Designing a minibinder against an Aeromonas helix-turn-helix protein

The surface covered by the binder was a largely helical patch on a helix-turn-helix domain-containing protein from Aeromonas. It mixed small residues, charged side chains and aromatic rings, and included a short stretch of loop whose backbone was available for hydrogen bonding.

The target sequence, possibly a single domain of the protein: MINAFEIDNNQAENIINIEEGYLTDVKAKEIKPAKLSETVSAFANSGGGDIYLGIEEDSRTGLRRWNGYADQEAANDVIHVLFNAHPFGNHLTFEFLSCENETGYVLHIIVKKLSTLLNLQKEKYL

The starting minibinder, 63 residues long: MSREELREVAREYSEEAEELFDDFAEHIPDDAVWYFEGDNIYFYYESDGDEVFFAINLAAYAQ

Predicted structure:
């Protein structure tokens, strides 16, 4: 079961304007699963991190907009892909975020860092 | 295994698994390490200085 939280306008604005850095990223809900998986893997292989799906950024102006999934079921395909990906799929937590003045649900993906033993698996095949 | 062989492996699970493989393969660098083990197709490569390592699970899409 994926938890859903209603957040206030200040919290929503903080997410919209979140400073992308070492282990924080925002993505449009239309991102291709392969590109999203690349980001998740990179975070899992470094320090873990947070990804917010449903924050669009205008490439010309840099301005961002909350544009989430119309309902929670609309995210089922991306969740299914990520949850079943190995090895990071077992290191993800998903949360839905809604806000009264914003459209749709943002999917918050919490990526836990992979353990040293899981990282050694990849070295075995290289 | 070649990419074509991996695509055939995915198709044996389902048409949906083959489609998933095609979507991923389009975005994975040509020089990545690609291999099949268990029910998983693994990808290993570097992107913008970040190490990328993961697999898609074909059994999750089996018919």
């Amino acid at each position: 079961m994926i938890n859903a939280f209603e957040i206030d306008n200040n919290q929503a604005e903080n997410i919209i304007n979140i400073e992308e850095g070492y282990l924080t990223d925002v993505k449009a809900k239309e991102i291709k699963p392969a590109k999203l998986s690349e980001t998740v893997s990179a975070f899992a292989n470094s320090g873990g991190g947070d990804i917010y799906l449903g924050i669009e950024e205008d490439s010309r102006t840099g301005l961002r907009r909350w544009n989430g999934y119309a309902d929670q079921e609309a995210a089922n395909d991306v969740i299914h892909v990520l949850f079943n990906a190995h090895p990071f799929g077992n290191h993800l937590t998903f949360e839905f975020l809604s806000c009264e003045n914003e459209t749709g649900y943002v999917l918050h993906i919490i990526v836990k860092k992979l353990s040293t033993l899981l990282n050694l698996q990849k070295e075995k095949y290289l | 295994m070649s990419r074509e062989e991996l695509r055939e492996v995915a198709r044996e699970y389902s048409e949906e698994a083959e489609e998933l493989f095609d979507d991923f393969a389009e975005h994975i660098p040509d020089d990545a390490v690609w291999y099949f083990e268990g029910d998983n197709i693994y990808f290993y490569y570097e992107s913008d200085g970040d190490e990328v390592f993961f697999a898609i699970n074909l059994a999750a899409y089996a018919q």

The binder met this surface with its second helix, three strands and a final loop. Its third strand formed backbone hydrogen bonds to the target's S41, N45 and H86, while its second strand reached the target's E38. All structures and effects described here were predicted, and none came from a binding experiment. Each variant was built on, and compared with, the best design so far, called the template.

The first variant carried Y61→F in the binder's final loop, and predicted binding was reduced. Tyrosine had lain against the target's H80 and hydrogen bonded to it. Phenylalanine, which lacks the hydroxyl, still touched H80 and also reached the target's V81, while the binder's F24 lost contact with V81. The binder's D23 gained a hydrogen bond to the backbone of the target's A34. The missing hydroxyl, the displacement of F24 or both may have been responsible.

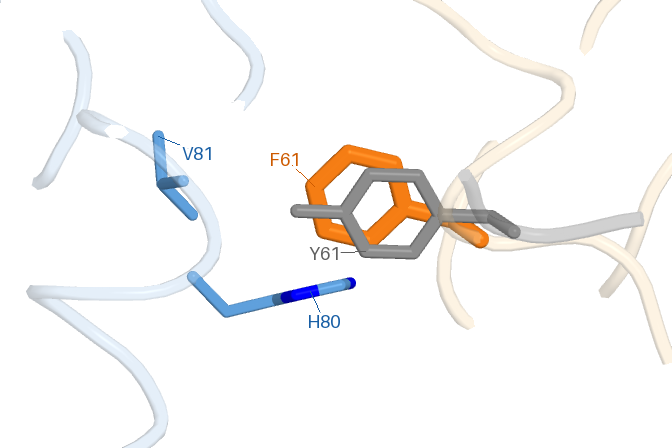
Y61→F beside the target's H80 and V81, with the old side chain in gray, the new one in orange and target residues in blue. Throughout, dashed lines are the polar contacts of just the one model drawn; the text goes by what most predictions agree on, which may be fewer bonds.

With F54→M, in the third strand, the modelled interaction got much weaker. The phenylalanine had rested against the target's S37, S41 and F88, whereas the methionine variant could not be placed reliably on the target. Methionine is hydrophobic but flexible, and probably could not stand in for a broad, rigid ring.

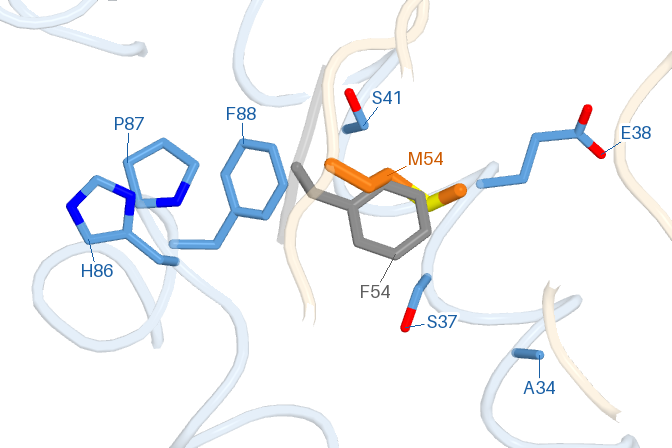
F54→M among the target's A34, S37, E38, S41, H86, P87 and F88.

Two swaps in the second strand, Y42→L and Y45→E, together sent computed binding sharply down. Y42 had touched the target's H86, and Y45 had both packed against and hydrogen bonded to the target's E38. No dependable complex emerged without them. A glutamate facing E38 could be repelled by it, although the pair did not reveal which swap cost more.

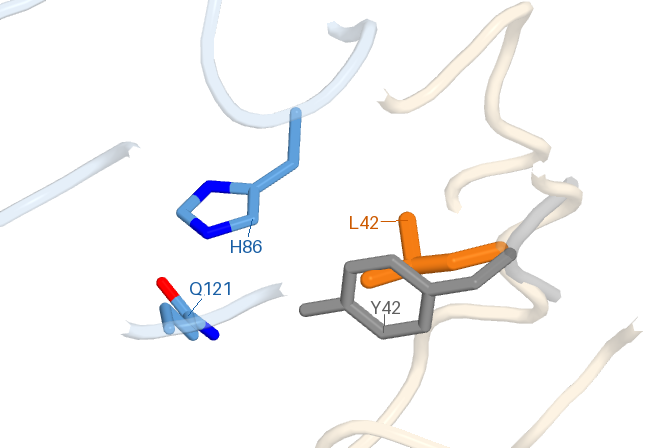
Y42→L near the target's H86 and Q121, with the variant overlaid on the template's pose.

The combination of F53→M and Y61→L was predicted to be strongly deleterious. In the third strand, F53 had contacted the target's P87 and K122 and hydrogen bonded through its backbone to S41; Y61 had engaged the target's H80. With both rings replaced by nonaromatic hydrophobic side chains, the binder's position became uncertain, and neither swap could be singled out.

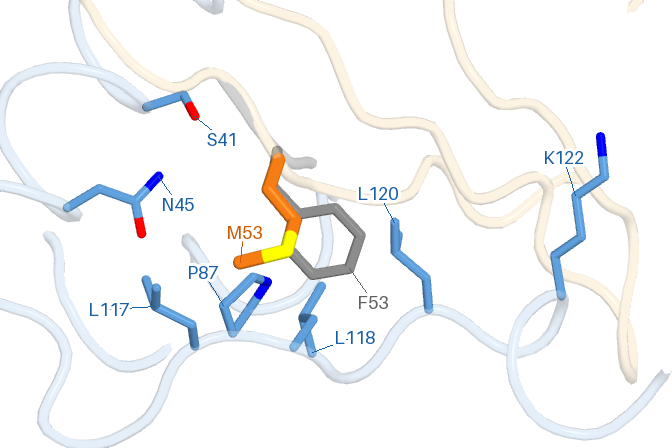
F53→M with the target's S41, N45, P87, L117, L118, L120 and K122.

When E37→F in the first strand was paired with E51→K in the third, computed binding went down. The binder's F37 still touched the target's Y125 but could not make the glutamate's hydrogen bond. K51 retained the backbone hydrogen bond to the target's N45, yet lost the packing and salt bridge with K122, whose positive charge it now shared. Either loss could have contributed.

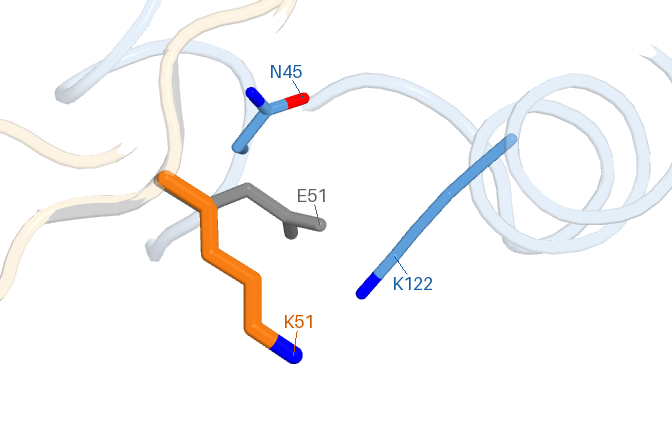
E51→K beside the target's N45 and K122.

E51→Y alone was expected to reduce affinity greatly. The glutamate had linked the third strand to the target's N45 and K122, and the tyrosine variant found no convincing binding position. Besides removing a negative charge near a lysine, the swap introduced a bulky ring that this site may have been unable to accommodate.

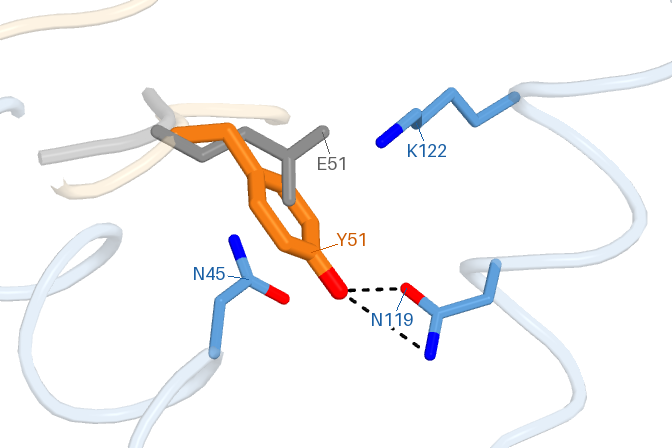
E51→Y near the target's N45, N119 and K122.

The next variant, F54→I, made the modelled interaction far weaker. The ring's contacts with the target's S37, S41 and F88 gave way to an unresolved binding arrangement. Isoleucine is hydrophobic and generally suits strands, so the result suggested that the site depended on the shape of the side chain as well as its nonpolar character.

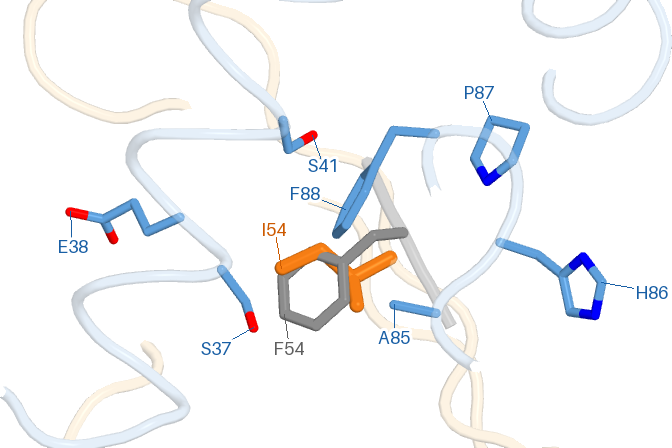
F54→I surrounded by the target's S37, E38, S41, A85, H86, P87 and F88.

For D50→I, in the third strand, predicted binding was reduced. Both side chains touched the target's A42, and the binder's H27 even acquired a hydrogen bond to the target's E38. These contacts did not explain the decline, but a hydrophobic residue next to an alanine evidently brought no automatic benefit.

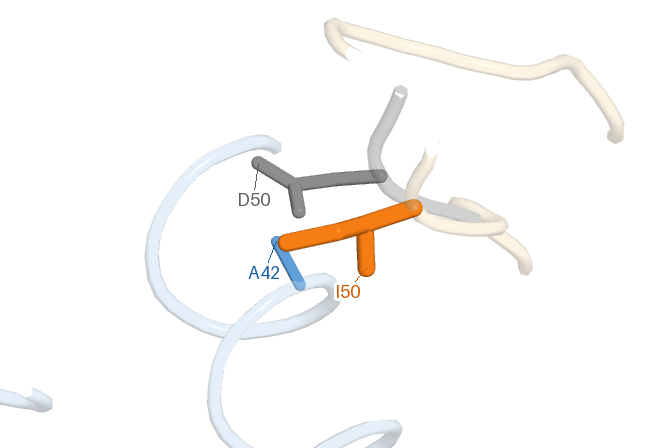
D50→I next to the target's A42.

The swap F53→D was expected to enhance affinity. Aspartate preserved the backbone hydrogen bond to the target's S41 and the contact with K122, while giving up the ring's contact with P87. A short, negatively charged side chain plausibly suited the neighboring lysine better than a hydrophobic ring did, although no salt bridge between them was seen at this stage. This variant became the template.

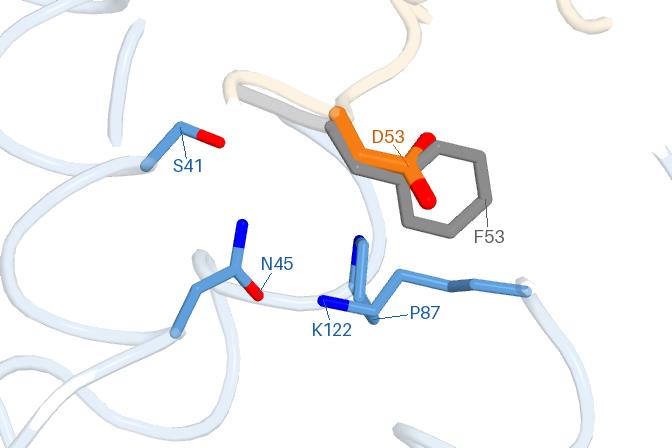
F53→D with the target's S41, N45, P87 and K122.

On the new template, F24→G with E51→R made computed binding fall steeply. From the second helix, F24 had spanned the target's P33, A34, S37 and V81. E51 now held only its backbone hydrogen bond to the target's N45. The variant had no trustworthy bound arrangement. Glycine removes an entire side chain and tends to destabilize helices, while arginine brought positive charge toward the target's K122; either might have been damaging.

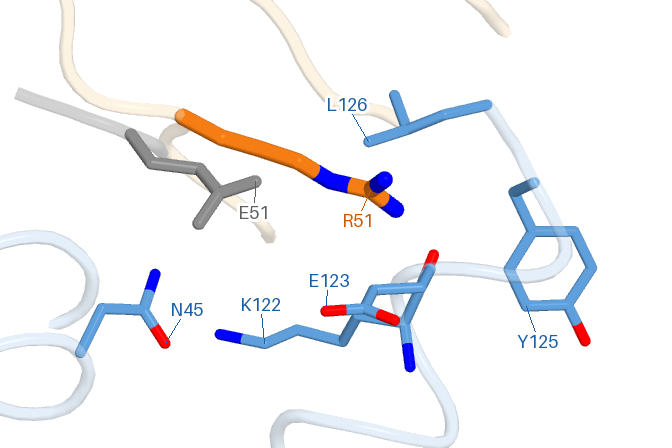
E51→R near the target's N45, K122, E123, Y125 and L126, with the variant overlaid on the template's pose.

The adjacent swaps D53→N and F54→W were predicted to be highly deleterious. D53 had engaged the target's S41 and K122, and F54 its S37, S41 and F88, but the variant's placement was too uncertain to assign new contacts. Asparagine removed the charge beside the lysine, and tryptophan may have been too large for the phenylalanine's site. Their effects could not be separated.

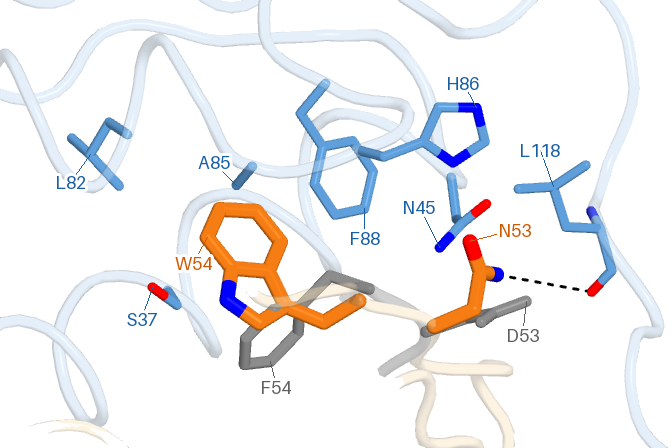
F54→W and D53→N with the target's S37, N45, L82, A85, H86, F88 and L118.

With S47→A in the second strand and V52→I in the third, the modelled interaction got stronger. Alanine gave up serine's hydrogen bond to the target's E38 but remained in contact with it. Isoleucine, one carbon larger than valine, kept its own contact with E38 and extended to the target's A42. Closer nonpolar packing may have outweighed the lost bond, though neither swap was tested alone. Both joined D53 in the template.

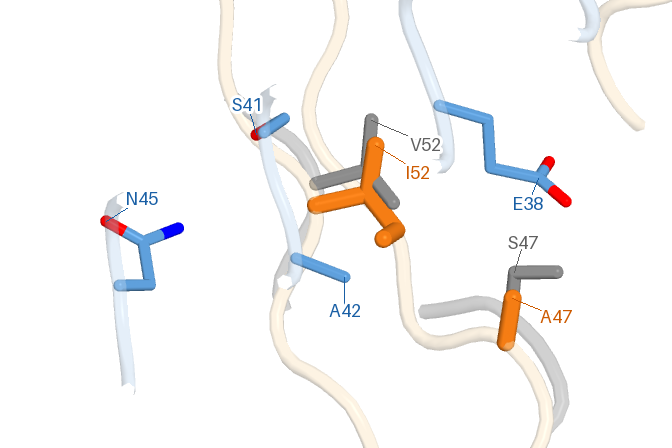
V52→I and S47→A beside the target's E38, S41, A42 and N45.

Combining E51→D with Y61→F reduced predicted binding. D51 kept the backbone hydrogen bond to the target's N45 and formed a salt bridge with K122. In this template Y61 only packed against the target's H80, so a lost hydrogen bond could not be the explanation. As before, F61 reached the target's V81 and the binder's F24 withdrew from it. The binder's Y42 and N57 also lost contact with the target's H86 and N84, respectively, and the binder's E16 approached the like-charged target residue D77. This wider rearrangement may have outweighed the gains.

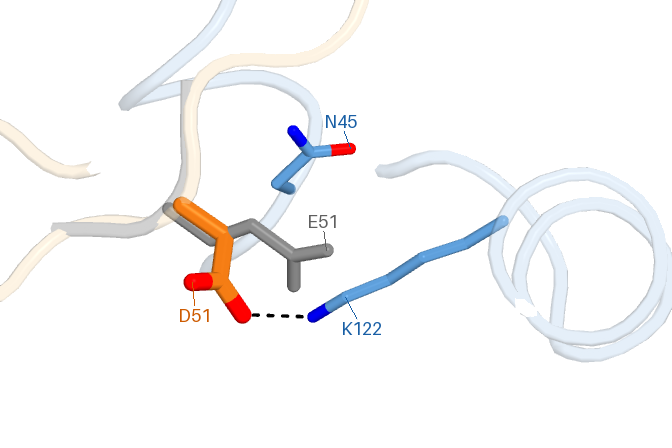
E51→D beside the target's N45 and K122.

F54→I was then tried on the current template, where computed binding dropped heavily. This time contacts could be assigned: phenylalanine had touched the target's S37 and F88, and isoleucine touched both along with S41. However, the binder's F24 lost the target's P33 and V81, and its Y42 lost H86, despite new contacts from the binder's D23 and A55. The branched side chain seemed to reach the same neighbors only by shifting the rest of the interface.

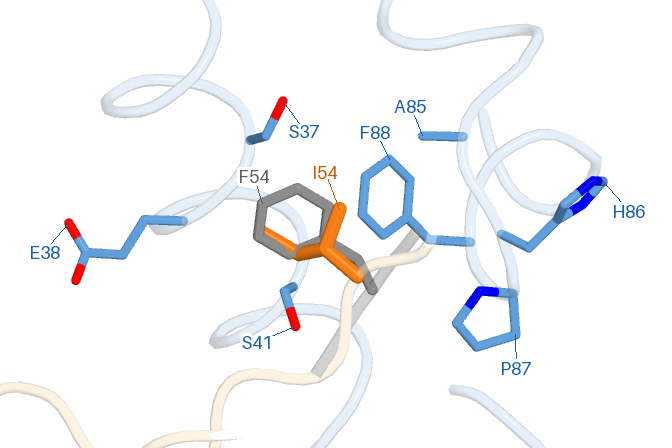
F54→I among the target's S37, E38, S41, A85, H86, P87 and F88.

A variant carrying E51→D and I56→L, both in the third strand, was expected to reduce affinity. The backbone hydrogen bond to the target's N45 persisted, and neither residue at binder position 56 touched the target consistently. The binder's H27 and Y44 gained contacts with the target's E38 and K122, respectively. Nothing at the interface clearly accounted for the outcome.

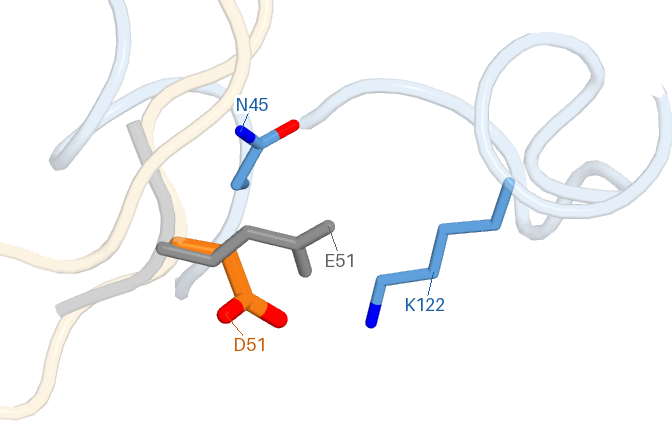
E51→D with the target's N45 and K122.

By itself, E51→D was predicted to be neutral. The shorter acid maintained the backbone hydrogen bond to the target's N45, and the binder's H27 lost a contact with the target's K35 at little apparent cost. This pointed to Y61→F and I56→L as the likelier liabilities in the earlier pairs. Leucine favors strands less than isoleucine does, which might explain the latter. The template kept E51.

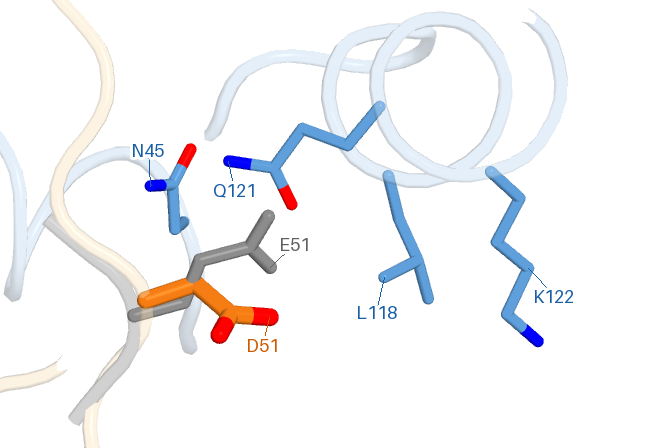
E51→D near the target's N45, L118, Q121 and K122.

After E12→R, in the binder's first helix, the modelled interaction was weaker. Neither side chain made lasting contact with the target. Elsewhere, the binder's H27 touched the target's E38 and its Y35 hydrogen bonded to the target's Q121. These gains left the result unexplained, although reversing a charge can act indirectly through the fold or overall electrostatics.

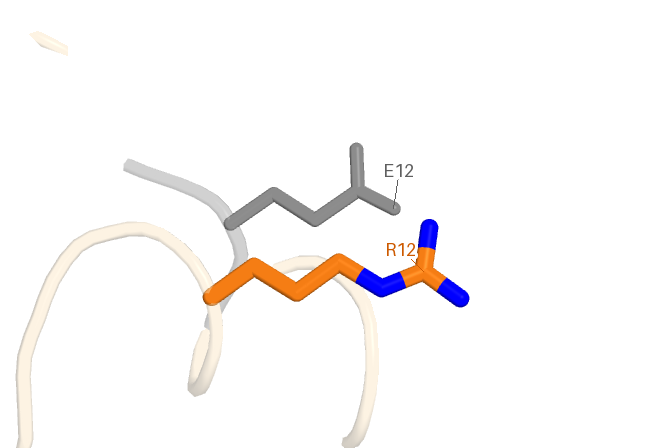
E12→R, with no target residue close enough to be drawn.

With Y42→H in the second strand, predicted binding was essentially unchanged. Tyrosine had packed against the target's H86, whereas the smaller histidine only grazed it. That contact therefore appeared to contribute little on its own. The template retained Y42.

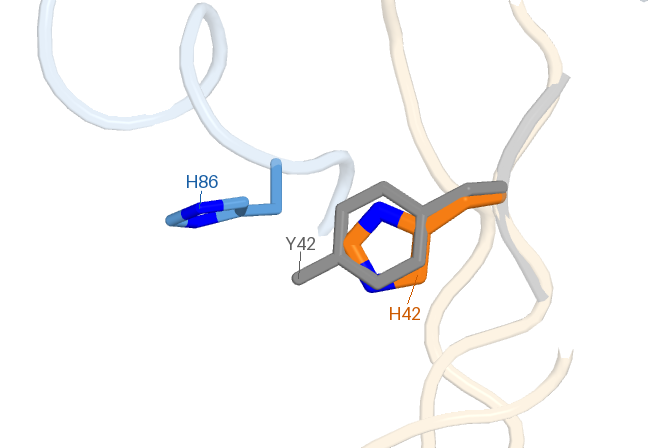
Y42→H next to the target's H86.

The best design overall was the template carrying S47→A, V52→I and F53→D. Its predicted binding was greatly improved over the start, and its interface was modelled with confidence. In this final model, the binder's D53 formed a salt bridge with the target's K122, consistent with the proposed benefit of an acid there.

The final sequence: MSREELREVAREYSEEAEELFDDFAEHIPDDAVWYFEGDNIYFYYEADGDEIDFAINLAAYAQ

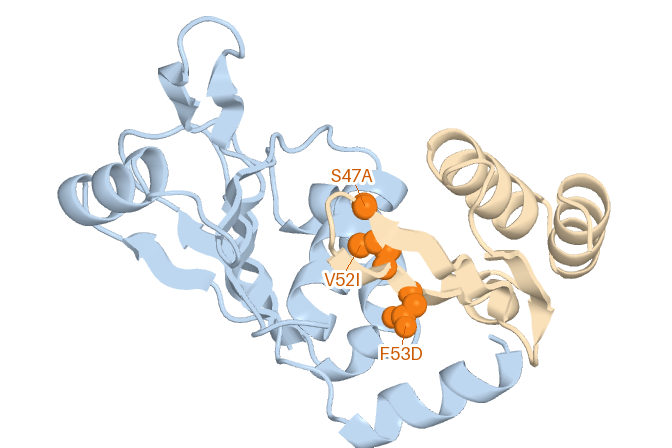
The whole final complex, with the target in pale blue, the binder in pale orange and the side chains that differ from the start as orange spheres.

Taken together, the predictions favored a binder whose third strand hydrogen bonded through its backbone at positions 51, 53 and 55 to the target's N45, S41 and H86. Along that strand, they favored phenylalanine at 54 against the target's S37 and F88, aspartate at 53 beside K122, and either acidic residue at 51. Isoleucine at 52 with alanine at 47 suited the surface around the target's E38 and A42. Tyrosine was preferred to phenylalanine at 61, beside the target's H80. The binder's F24, spread over the target's P33, A34, S37 and V81, and its Y45, bonded to E38, also looked worth keeping, though each was changed only as part of a pair. Position 42 tolerated histidine.

The predictions argued against methionine or isoleucine at binder position 54, tyrosine at 51, isoleucine at 50 and arginine at 12. Evidence against basic residues at 51, tryptophan at 54 and leucine at 56 was less direct, since it came from paired swaps. Above all, the models favored side chains that matched the local shape and charge of the target without displacing the rest of the binder.